# Reading a minibinder's interface with a Bet v I family protein

Our target is a Bet v I/major latex protein domain-containing protein from Pentapetalae, a large group of flowering plants.

Target sequence: MGSSTFTEERSSPVPAGKLFKALVLDSDNLLPKIMPQAFKSVETIEGDGGPGTIKKMNFTEGTEFKNLKNRIDALDKERMTYAHTIIEGGALQDKAESISYEVKFEATADGGCKVTNVSKYNLKSGAKIGEEQLKEAKAKSIAIFKAVEAYLLANPAAYV

Starting binder, 63 residues: SYEEELRELAEELEEADEGELEEIIDKMYEVLRKMGIGPIGRPIAVGTIVFRAIERMRRRRRR

The site runs mainly along the target's helix from E132 to A154, where alanines lie among lysines and glutamates. Beside it are the target's I34 to A38, the loop residue E64 and the strand residues E8 and R10.

Each round tests a substitution in the binder against the baseline, the best design so far. All structures and effects here come from computation, not experiment.

## R to Y at position 61

R61, in the binder's third helix, rests against the target's E132 and forms a salt bridge with E136. Is tyrosine here bad news for predicted binding?

Neither good nor bad: the prediction is about the same, and we keep arginine. Y61 still touches E132 and hydrogen-bonds to E136, which apparently makes up for the lost charge pair.

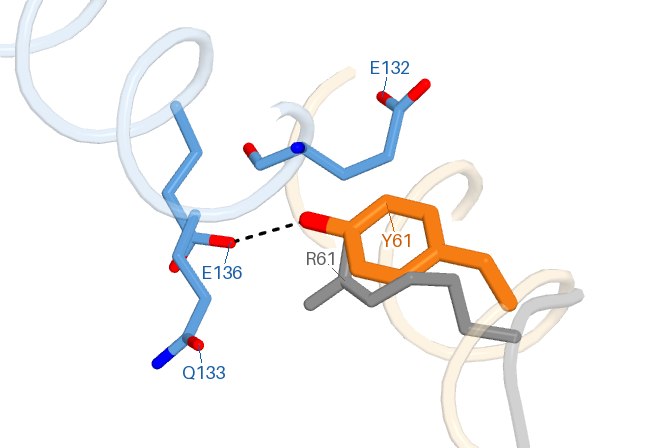
R to Y at position 61 beside E132, Q133 and E136, with the old side chain gray, the new one orange and target residues blue. Each close-up shows one of several predicted models, with close polar atoms joined by dashes; only those that persist from model to model count as bonds in the text.

## D to S at position 26

D26, in the binder's second helix, makes a salt bridge with the target's K146. True or false: serine strengthens predicted binding.

False; modelled binding gets much weaker, so aspartate stays. S26 only grazes K146. Serine is short and uncharged, and the missing salt bridge is the likely cause.

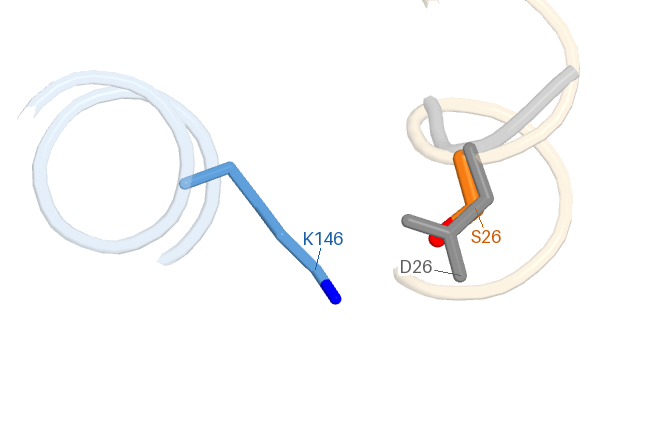
D to S at position 26, with the target's K146.

## G to Q at position 47

G47, in the binder's third helix, just brushes the target's M35 and Q37. What does glutamine do to the computed strength of the complex?

It weakens it, and we keep glycine. Q47 presses against the target's M35, Q37 and A38 and hydrogen-bonds to the backbone of Q37, but the binder's I44 loses its own backbone bond to Q37. The added side chain may crowd a spot where the chains already sit close.

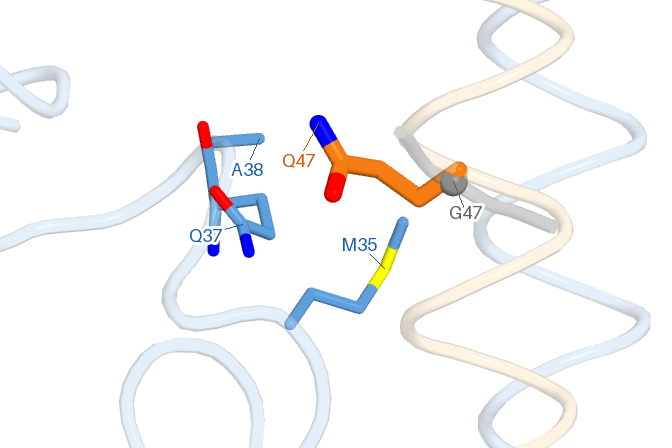
G to Q at position 47, with the target's M35, Q37 and A38.

## L to Q at position 21

L21, in the binder's second helix, nestles against the target's K135, K138 and A139. Could glutamine cost the binder some of its predicted grip?

Yes, the modelled grip loosens greatly, and leucine stays. Q21 touches A139 and hydrogen-bonds to the backbone of K135, but gives up the packing against both lysines. The binder's L13 and E14 also lose their backbone bonds to K135, though its I25 and Y29 gain contacts. Lysine has a long nonpolar stem, and leucine probably suits those stems better than a polar amide does.

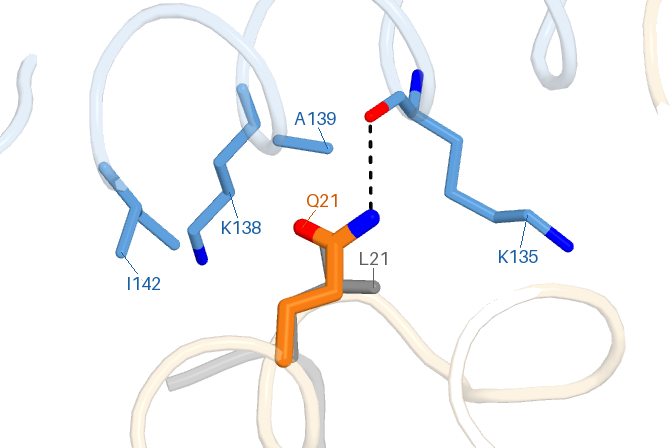
L to Q at position 21, with the target's K135, K138, A139 and I142.

## E to K at position 14

E14, in the binder's first helix, hydrogen-bonds through its backbone to the target's K135. If it became lysine, would predicted binding suffer?

Yes, it is expected to suffer, so glutamate remains. K14 keeps the backbone bond, and the contacts do not explain the decline. Reversing the charge near a target lysine is one possible cause.

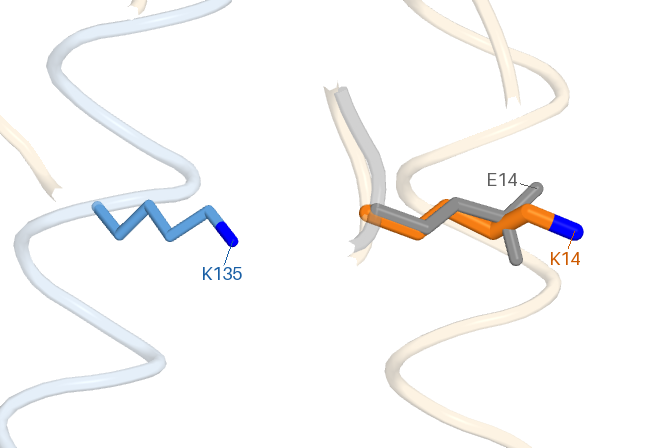
E to K at position 14, with the target's K135.

## I to V at position 54

I54, in the binder's third helix, lies against the target's E136, A139 and K140. Where does the valine variant stand relative to the baseline in predicted binding?

It comes out ahead in the computation and becomes the new baseline. V54 keeps E136 and K140 but lets go of A139. The binder's R62 gains a hydrogen bond to the target's Q93, while its Y29, I40 and R61 give up contacts. None of this clearly explains the gain; perhaps the smaller side chain lets the helices settle together more comfortably.

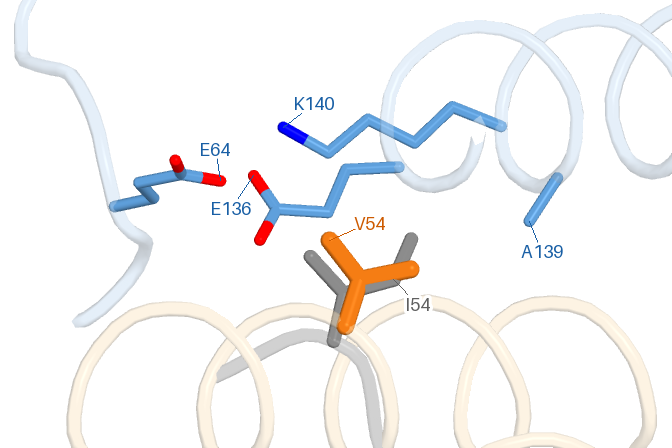
I to V at position 54, with the target's E64, E136, A139 and K140.

## E to Q at position 18

E18, in the binder's second helix, leans on the target's K138 and sits near its E8, another negative charge. Is glutamine bad news for modelled binding?

No, the prediction hardly moves, and we keep glutamate. Q18 removes the charge, touches the target's L134, K135 and K138, and makes a backbone hydrogen bond with K138. The repulsion from E8 seems to cost little.

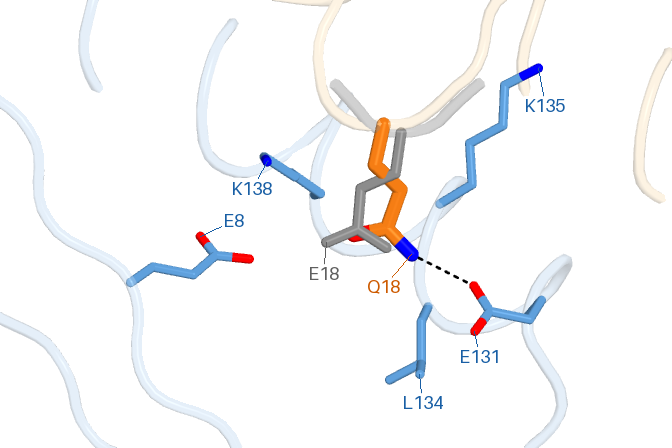
E to Q at position 18, with the target's E8, L134, K135 and K138.

## R to K at position 58

R58, in the binder's third helix, lies along the target's E64 and forms a salt bridge with it. True or false: lysine strengthens computed binding.

False; predicted binding is essentially unchanged, so arginine stays. K58 preserves the bridge and also touches the target's E136, while the binder's R62 loses its bond to Q93. Either positive side chain appears to serve.

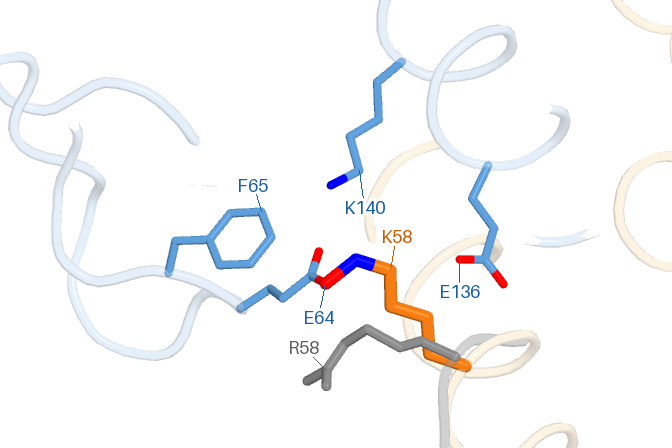
R to K at position 58, with the target's E64 and E136.

## M to G at position 57

M57, in the binder's third helix, rests against the target's K135. What does glycine do to the predicted strength of the complex?

The modelled complex weakens, and we keep methionine. G57 has no lasting contact with the target. The binder's R61 shifts its salt bridge from the target's E136 to E132, and R62 releases Q93. Lost packing is a likely cause, and glycine may also make the helix less stable.

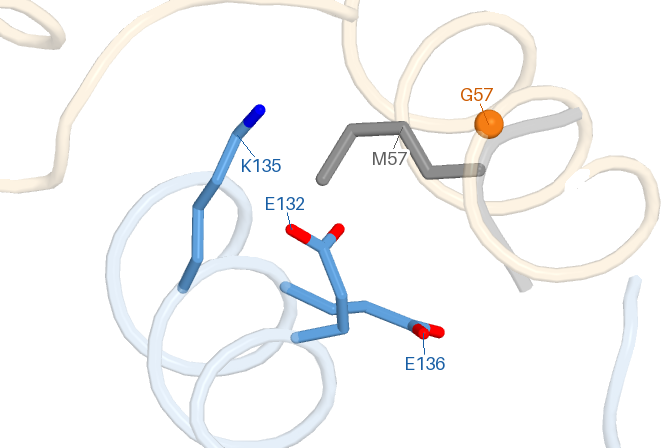
M to G at position 57, with the target's E132, K135 and E136.

## A to R at position 16

A16, in the loop between the binder's first and second helices, makes a backbone hydrogen bond to the target's K135. Could arginine loosen the predicted grip?

No, the computed grip stays much as before, and alanine remains. R16 keeps the bond, which needs no particular side chain and may explain the tolerance. The binder's E18 gains contact with K135 and leaves the target's E8, while R62 again releases Q93.

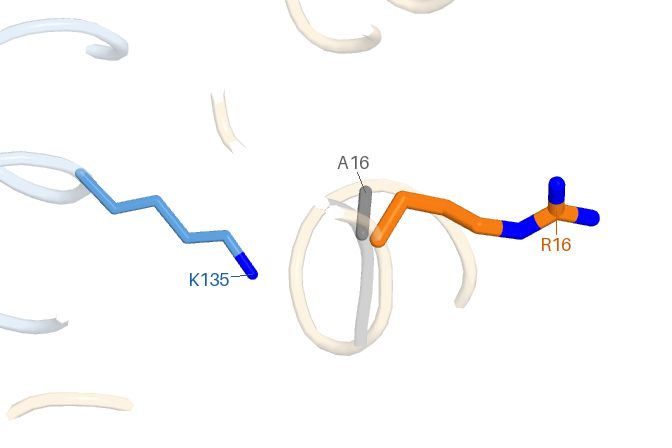
A to R at position 16, with the target's K135.

## E to W at position 22

E22, in the binder's second helix, forms salt bridges with the target's R10 and K146 and lies against I142 and K146. With tryptophan here, would modelled binding suffer?

Yes, the prediction worsens, so glutamate stays. W22 spreads across the target's R10, I142, F145 and K146 but cannot form salt bridges. Broader contact apparently fails to replace a negative charge between positive neighbors.

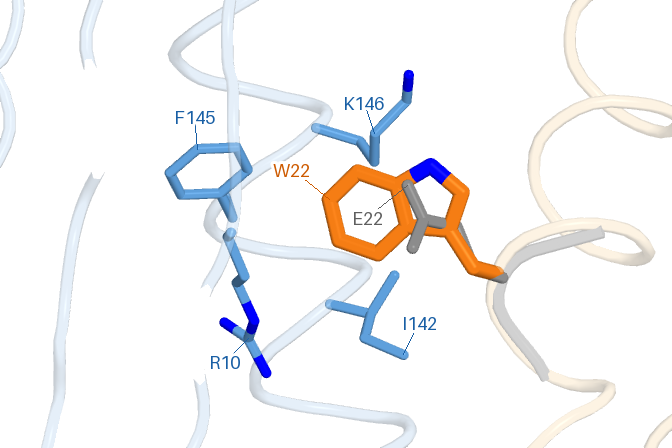
E to W at position 22, with the target's R10, I142, F145 and K146.

## P to I at position 43

P43, early in the binder's third helix, touches the target's A147. Where does the isoleucine variant stand against the baseline in computed binding?

It is predicted to be ahead, and it joins V54 in a new baseline. I43 contacts the target's I34, A147, A150 and Y151. The binder's I40 regains Y151 and its I25 reaches K146, although I44 leaves the target's P36. A branched hydrophobic side chain probably fills this nonpolar patch better than proline's compact ring.

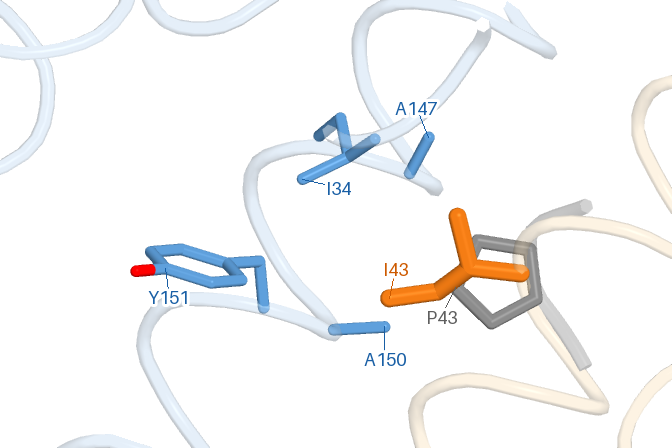
P to I at position 43, with the target's I34, A147, A150 and Y151.

## E to M at position 18

We return to the binder's E18, still against the target's K138 and near its E8. Is methionine bad news for predicted binding?

It is neither good nor bad in the model, and glutamate stays. M18 makes the same contacts as glutamine did, with the target's L134, K135 and K138, while the binder's I25 slips off K146. Charged, polar and nonpolar residues fare alike here, suggesting a permissive position.

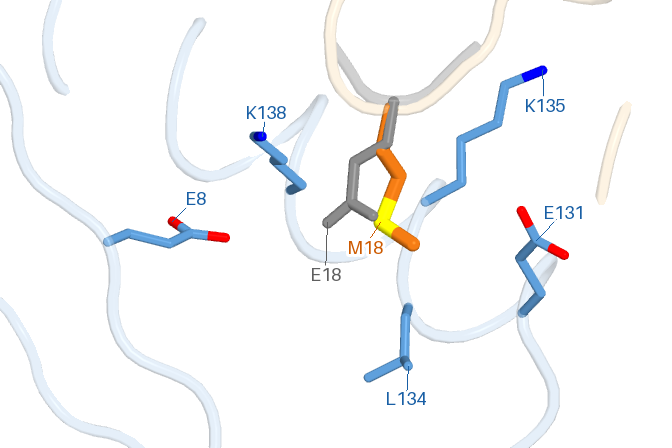
E to M at position 18, with the target's E8, L134, K135 and K138.

## E to L at position 55

E55, in the binder's third helix, only skims the target's E64. True or false: leucine strengthens modelled binding.

False; the prediction is essentially unchanged, and we keep glutamate. L55 settles against E64 and the binder's R58 reaches the target's F65, while I25 loses K146. Leucine presumably gains little from a charged neighbor.

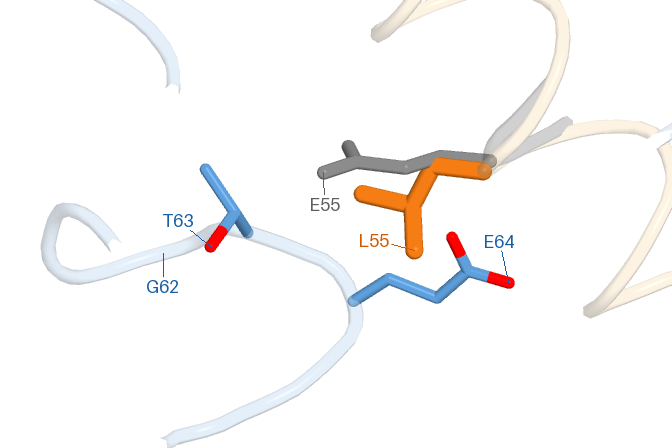
E to L at position 55, with the target's G62, T63 and E64.

## V to F at position 50

V50, in the binder's third helix, sits against the target's A139 and A143. What does phenylalanine do to the computed strength of the complex?

It weakens the predicted complex sharply, so valine stays. F50 keeps both alanines and adds the target's K140, and the binder's I25, I44 and F51 gain contacts too. Yet its L13, E14 and L21 all lose their hold on K135. The ring probably acts as a wedge, shifting the binder away from that lysine.

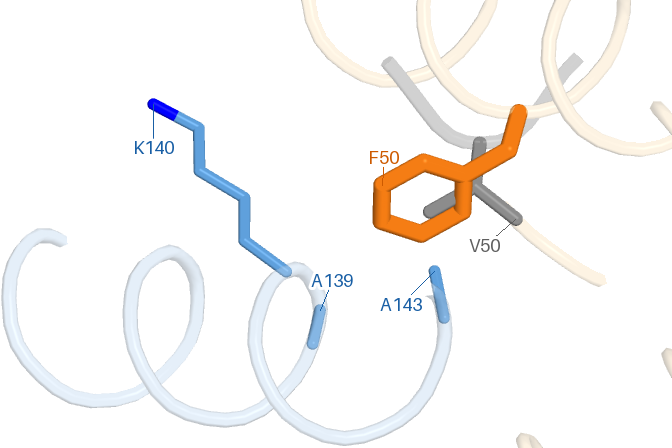
V to F at position 50, with the target's A139, K140 and A143.

## R to E at position 60

R60, in the binder's third helix, makes no consistent contact with the target. Could glutamate cost the binder some modelled grip?

No, the predicted grip holds about steady, and arginine remains. E60 is likewise out of contact, which probably explains why the charge reversal matters so little. Elsewhere, the binder's I25 loses the target's K146.

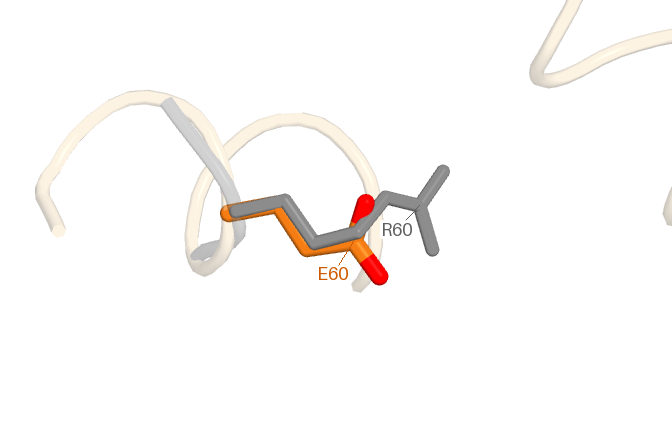
R to E at position 60, with no target residue close enough to draw.

## The resulting design

The best design carries I to V at position 54 and P to I at position 43. Its predicted binding is far better than the starting binder's, and its interface is modelled with confidence.

Final sequence: SYEEELRELAEELEEADEGELEEIIDKMYEVLRKMGIGPIGRIIAVGTIVFRAVERMRRRRRR

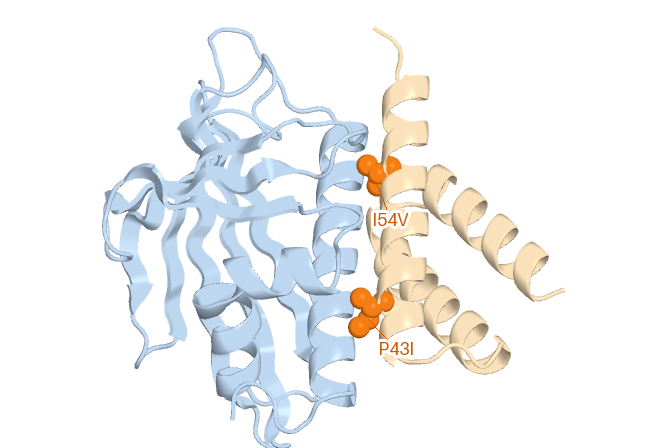
The final complex, with the target pale blue, the binder pale orange and the side chains that differ from the start as orange spheres.

## What this target wants

The predictions favor hydrophobic side chains sized to their sites. Binder position 43 suits isoleucine against the target's I34, A147, A150 and Y151. Positions 50 and 54 suit valine against the target's long helix, and position 47 does better with glycine than glutamine.

They also favor negative charges at binder positions 22 and 26, facing the target's R10 and K146. Around the target's K135, they favor leucine at binder position 21, methionine at 57 and glutamate at 14, with backbone bonds from L13, E14 and A16. Binder positions 16, 18, 55, 58, 60 and 61 tolerate the substitutions tried.

In these models, the things to avoid are bulk at binder positions 47 and 50, a polar residue at 21, glycine at 57, lysine at 14, and loss of the acids at 22 and 26.